The binder covers a largely hydrophobic surface of a fungal SRF-like protein, formed by a helix, the neighbouring strands and nearby loops, with acidic residues at one edge. The binder is a 122-residue nanobody, numbered sequentially rather than by an antibody scheme. All structures here are models, so every effect on binding is a prediction, not a measurement.

Target: MGRKKIAIKKITDERNRQVTFSKRKFGLMKKAYELSVLCGCEVGLIMFTANNKLFQYASSDIDRILLRYTEYNEPHESRTNDDIMKVNIK

Starting nanobody: QVQLVESGGGLVQAGGSLRLSCAASGLNEIVLLDGWFRQAPGKEREFVAAIFLSGRLMYADSVKGRFTISRDNSKNTQYLQMNSLKPEDTAVYYCAALGISRGGNGEISRYWGQGTQVTVSS

Every swap is in the nanobody. Each mutant is built on, and compared with, the best design so far, called the incumbent.

## Mutant 1

Leu32Ile/Phe52Leu alters CDR1 and CDR2. Leu32 rests against target Ile46 and Leu66, and Phe52 against target Asp63, Leu66 and Leu67. The mutant is predicted to bind far more weakly, with no reliable docking arrangement. Both replacements are hydrophobic, so shape probably matters around target Leu66.

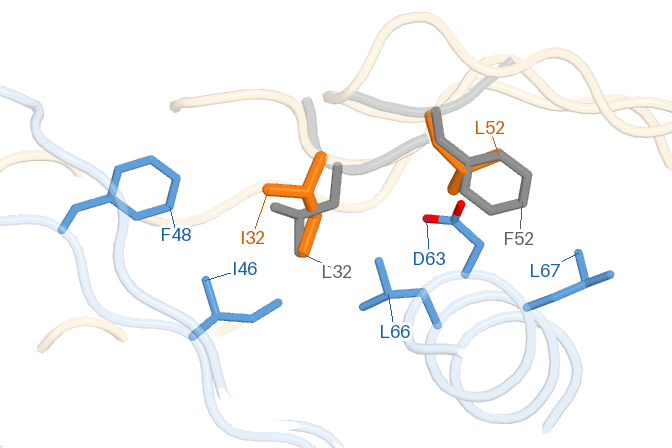
Leu32Ile/Phe52Leu beside target Ile46, Phe48, Asp63, Leu66 and Leu67, with old side chains gray, new ones orange and target residues blue. The close-ups each come from a single predicted structure, whose polar contacts are dashed; a bond that most other predictions lack is treated as absent in the text.

## Mutant 2

Phe52Lys/Arg56Thr/Glu107Thr replaces the same ring, an arginine salt-bridged to target Asp61 and Asp63, and a glutamate grazing target Thr80. Predicted binding is sharply reduced, and the complex is poorly defined. Placing charge against leucines and removing the salt bridges are both plausible costs.

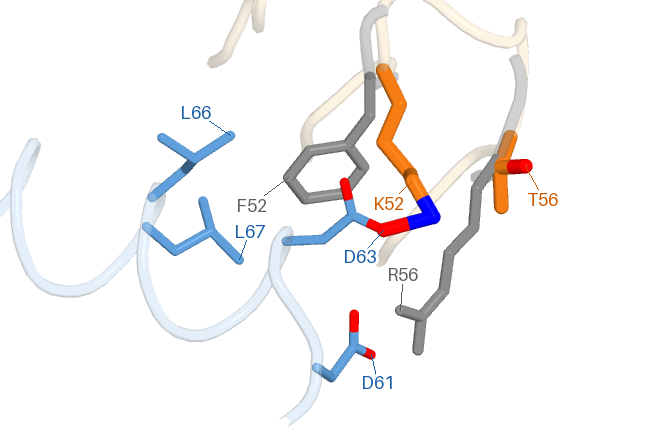
Phe52Lys and Arg56Thr near target Asp61, Asp63, Leu66 and Leu67.

## Mutant 3

Leu32Arg/Phe52Tyr/Leu53Phe changes both residues on target Leu66, plus Leu53, which only brushes target Phe48 and Leu54. It ranks far worse and finds no dependable placement. Arginine's charge or tyrosine's hydroxyl may suit the nonpolar patch poorly.

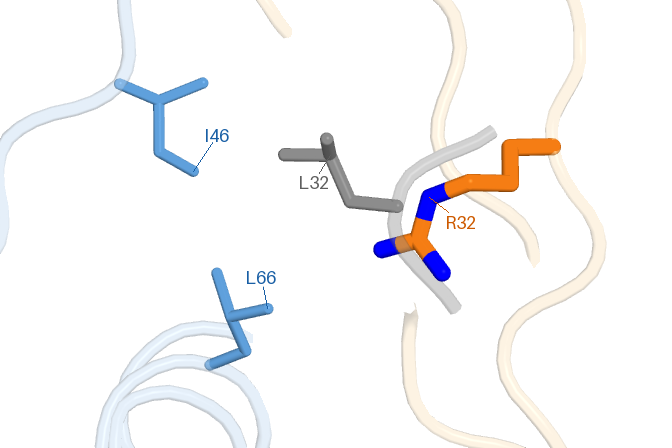
Leu32Arg, overlaid on the earlier design's pose, with target Ile46 and Leu66.

## Mutant 4

Leu32Phe/Leu98Thr pairs position 32 with a CDR3 leucine lying against target Leu66 and Tyr69. It comes out far behind in the prediction, without a convincing binding mode. Phenylalanine may crowd the site, while the smaller, more polar threonine may leave a gap.

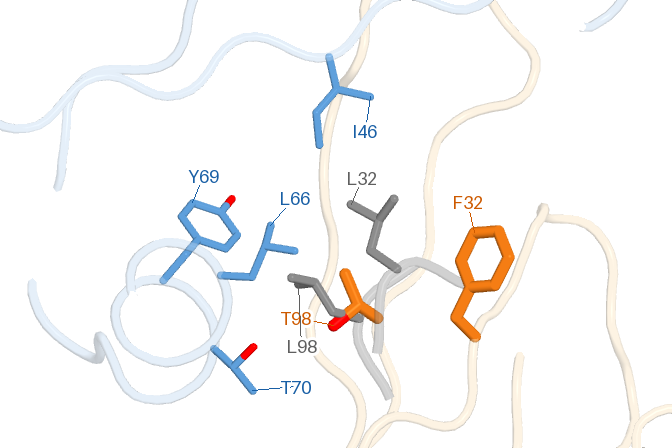
Leu32Phe/Leu98Thr, overlaid on the earlier design's pose, with target Ile46, Leu66, Tyr69 and Thr70.

## Mutant 5

Phe52Leu/Ser54Asp/Arg110Thr changes Phe52, a serine just reaching target Asp63, and Arg110. That arginine lies along target Tyr69 and Thr70 and hydrogen-bonds to the Tyr69 backbone and His76. The set is predicted to diminish binding greatly, and docking is uncertain. Besides losing the ring, it brings an acid near an acid and shortens a far-reaching donor.

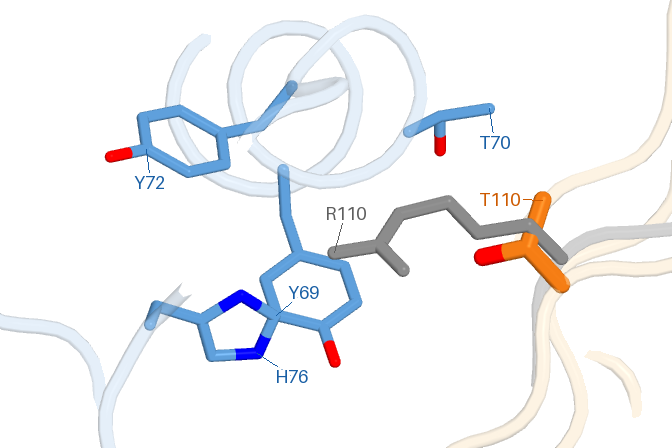
Arg110Thr with target Tyr69, Thr70, Tyr72 and His76.

## Mutant 6

Leu53Tyr/Glu107Gln alters two marginal contacts, Leu53 with target Phe48 and Leu54, and Glu107 with target Thr80. The mutant is predicted to bind more tightly and becomes the incumbent. Tyr53 now sits against both hydrophobic residues, and Gln107 against Thr80. The larger ring probably covers more strand surface, though the neutral amide may also contribute.

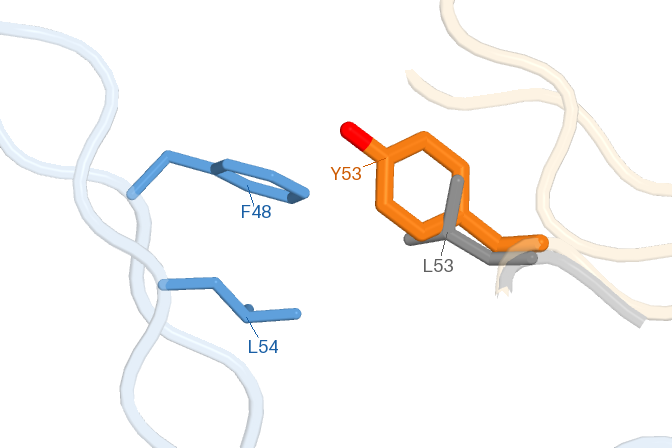
Leu53Tyr with target Phe48 and Leu54.

## Mutant 7

Gly99Ala/Arg110Lys changes a glycine with no stable target contact and the arginine, which in the incumbent also bonds to the backbone of target Tyr72. Predicted binding is essentially unchanged, so neither swap is kept. Lys110 retains the backbone bonds and packing but loses target His76, suggesting that bond is dispensable. Ala99 makes no lasting contact. Elsewhere, nanobody Phe37 gains target Leu67 as Phe52 loses it, and nanobody Trp112 leaves target Thr70.

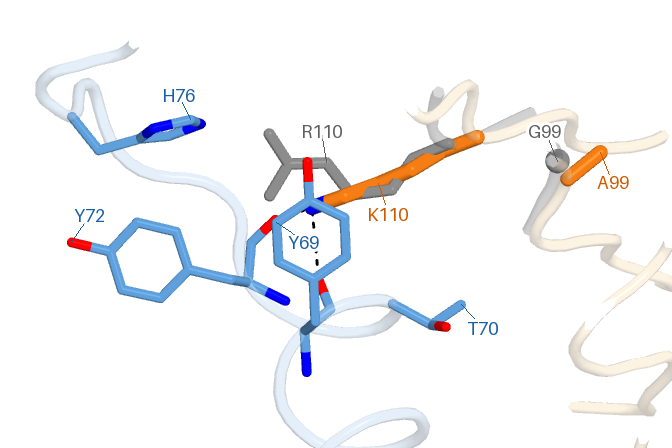
Gly99Ala/Arg110Lys with target Tyr69, Thr70, Tyr72 and His76.

## Mutant 8

Ser101Gly/Gly104Pro/Arg110Lys combines the same lysine swap with changes at Ser101, which lacks steady contacts, and Gly104, which skims target Asn81. Predicted binding is improved, and all three carry forward. The Pro104 backbone and neighbouring Asn105 now hydrogen-bond to target Asn81, while Lys110 behaves as before. Since the lysine brought no gain in mutant 7, a reshaped CDR3, perhaps stiffened by proline, is the likelier cause.

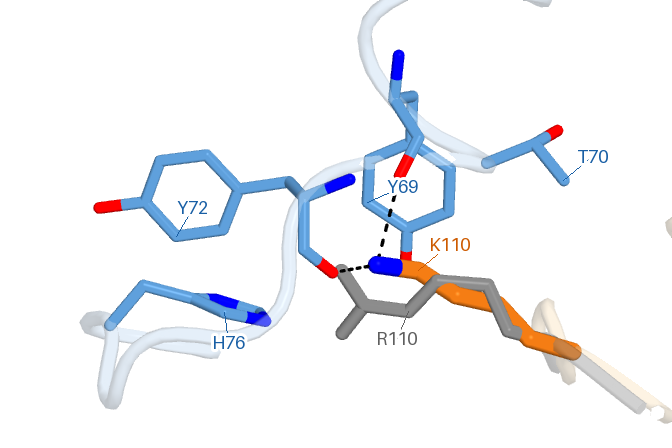
Arg110Lys beside target Tyr69, Thr70, Tyr72 and His76.

## Mutant 9

Leu32Glu/Ile108Val replaces Leu32, now touching target Ile46, Phe48 and Leu66, and Ile108, which rests on target Tyr69. It ranks much worse, with no trustworthy model of the complex. Burying a carboxylate among hydrophobic side chains is probably costly, and valine offers less packing surface.

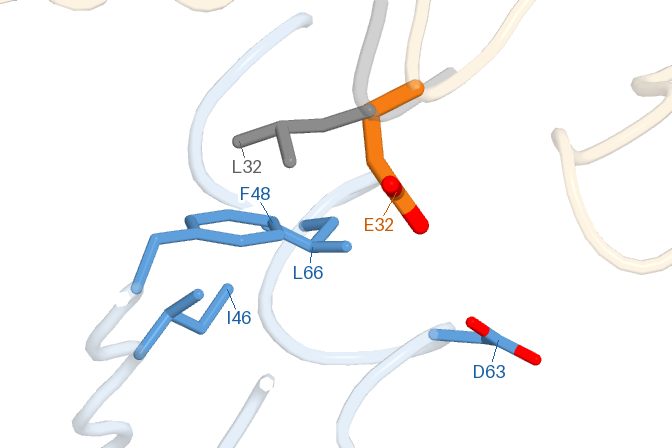
Leu32Glu with target Ile46, Phe48, Asp63 and Leu66.

## Mutant 10

Arg56Ile/Ile100Glu/Arg102Lys changes the salt-bridging arginine, an isoleucine against target Phe48, and an arginine grazing target Asn52. The mutant comes out far behind in the prediction. Ile56 hardly reaches target Asp63, and Glu100 and Lys102 hold no steady contacts. CDR3 also loses its bonds to target Asn81 and the packing of Ile108 on target Tyr69. New contacts elsewhere, including a hydrogen bond from nanobody Ser54 to target Asp63, apparently cannot compensate.

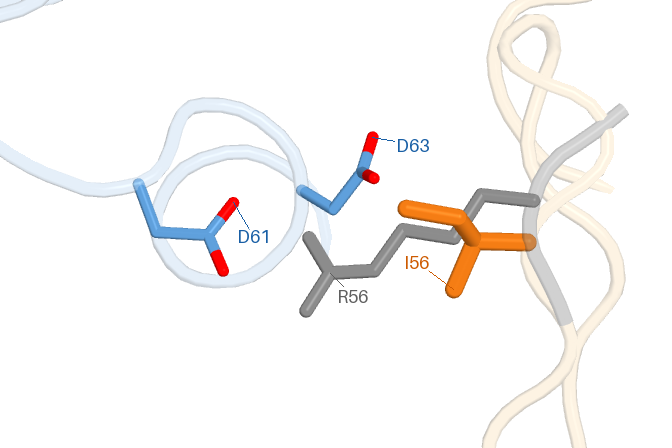
Arg56Ile with target Asp61 and Asp63.

## Mutant 11

Gly99Ala/Ile100Met revisits the non-contacting glycine and the isoleucine on target Phe48. The pair is predicted to boost binding, giving a new incumbent. Met100 still meets Phe48 and Ala99 still has no stable partner, so the contacts do not explain the gain. Flexible methionine may fit the ring better, or alanine may steady the loop.

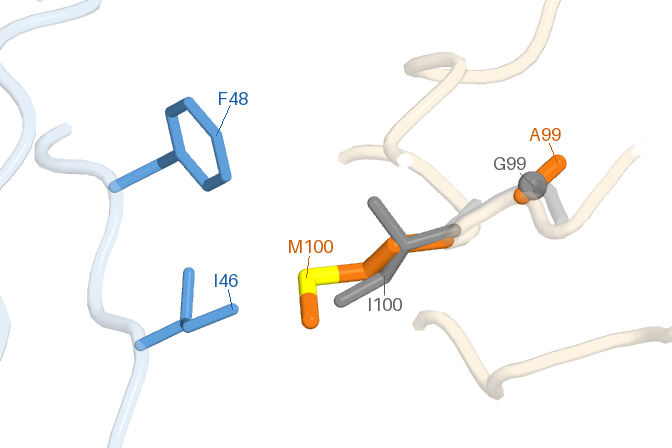
Gly99Ala/Ile100Met with target Ile46 and Phe48.

## Mutant 12

Leu32Val/Ile108Phe alters the leucine, here against target Phe48 and Leu66, and the isoleucine on target Tyr69. Predicted binding is greatly reduced. Val32 keeps only Leu66, nanobody Phe52 loses that residue, and Phe108 still meets Tyr69. The shorter valine may loosen the hydrophobic cluster, although the bulkier Phe108 could also be responsible.

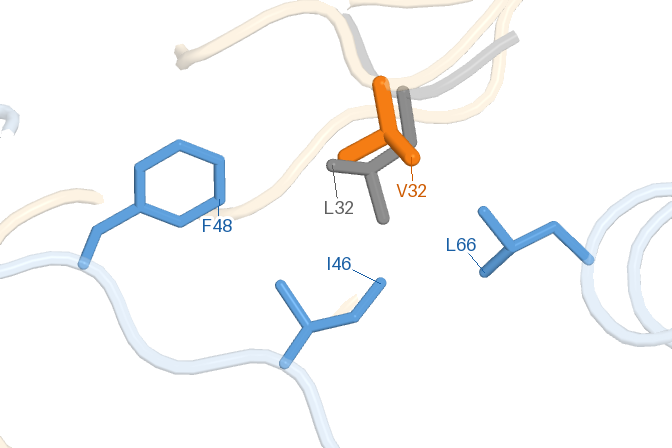
Leu32Val with target Ile46, Phe48 and Leu66.

## Mutant 13

Leu32Trp/Phe52Arg/Met100Lys replaces three residues that together cover target Phe48, Asp63 and Leu66. The mutant is predicted to bind much more weakly and has no well-defined position on the target. A bulky indole and two positive charges probably disrupt the nonpolar packing.

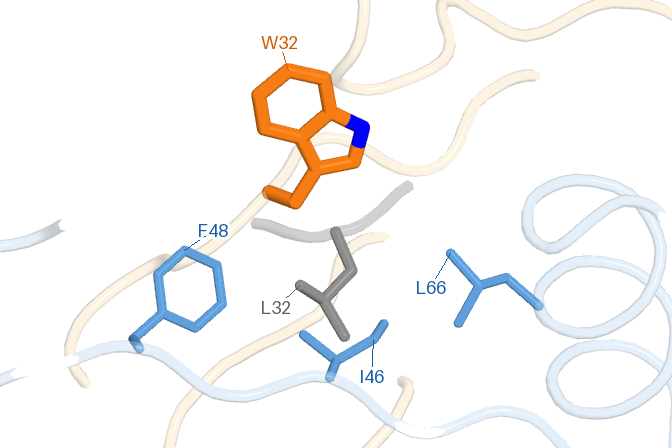
Leu32Trp, overlaid on the earlier design's pose, with target Ile46, Phe48 and Leu66.

## Mutant 14

Arg56Val/Asn105Val changes the partner of target Asp61 and Asp63 and the asparagine bonded to target Asn81. It ranks far worse. Val56 scarcely touches Asp63, and Val105 has no steady contact. Valine's side chain can form neither salt bridges nor hydrogen bonds, which likely explains the drop.

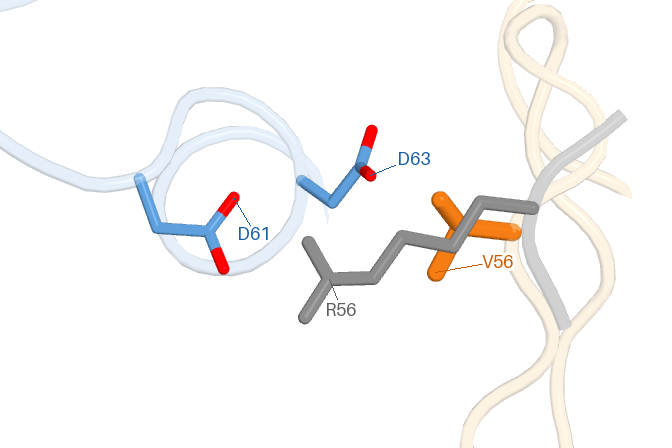
Arg56Val with target Asp61 and Asp63.

## Mutant 15

Phe52Lys/Met58Tyr replaces the ring on target Asp63 and Leu66 and a methionine against target Arg64. The pair is predicted to diminish binding severely, leaving the docking unresolved. Lysine could in principle pair with Asp63, but the site seems to need the ring; the cost of Tyr58 cannot be separated.

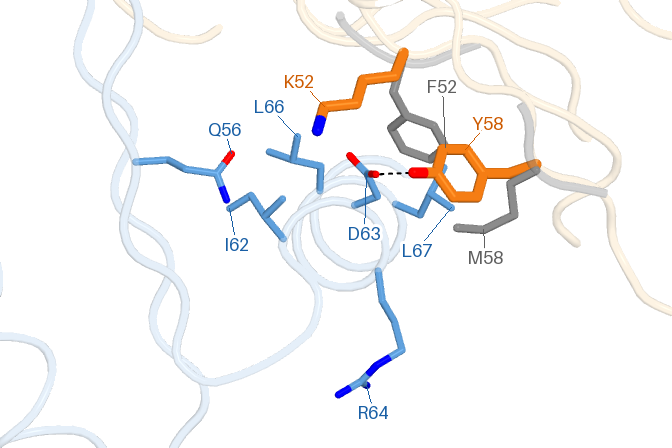
Phe52Lys/Met58Tyr with target Asp63, Arg64, Leu66 and Leu67.

## Mutant 16

Arg56Tyr/Asn105Thr again changes the partners of the target's two aspartates and Asn81. The mutant comes out far behind in the prediction. Tyr56 leans on target Asp63 without salt bridges, and Thr105 only brushes target Asn81. Hydroxyl groups appear to be poor substitutes for arginine's charge and asparagine's longer amide.

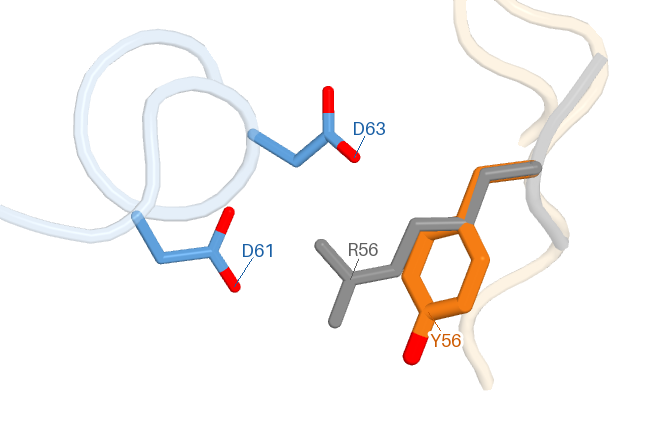
Arg56Tyr with target Asp61 and Asp63.

## The final design

Mutant 11 is the overall best, carrying Leu53Tyr/Gly99Ala/Ile100Met/Ser101Gly/Gly104Pro/Glu107Gln/Arg110Lys. It is predicted to bind far more tightly than the starting nanobody, with a confidently modelled interface.

Final nanobody: QVQLVESGGGLVQAGGSLRLSCAASGLNEIVLLDGWFRQAPGKEREFVAAIFYSGRLMYADSVKGRFTISRDNSKNTQYLQMNSLKPEDTAVYYCAALAMGRGPNGQISKYWGQGTQVTVSS

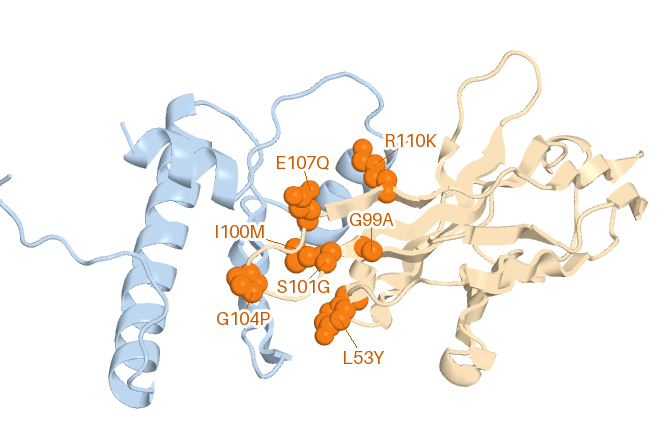
The final complex, with the target pale blue, the nanobody pale orange and side chains that differ from the start as orange spheres.

## What the target wants

The predictions favor close hydrophobic packing on target Leu66, Leu67 and Tyr69, supplied by nanobody Leu32, Leu33, Phe52, Leu98 and Ile108, with framework Phe37 and Phe47 alongside. Target Phe48 suits nonpolar or aromatic partners, here Ile30, Leu32, Tyr53 and Met100.

Around this core, they favor nanobody Arg56 for the target's two aspartates, a long cationic donor at position 110 for the backbone of target Tyr69 and Tyr72, and a CDR3 that presents Pro104 and Asn105 to target Asn81.

They disfavor charge on the hydrophobic patch, loss of the salt bridges, and even conservative changes to Leu32 or Phe52. Every mutant altering nanobody position 32, 52 or 56 ranks far worse, although none tests such a swap alone. The predicted gains come from refining the rim and CDR3 while keeping those three residues.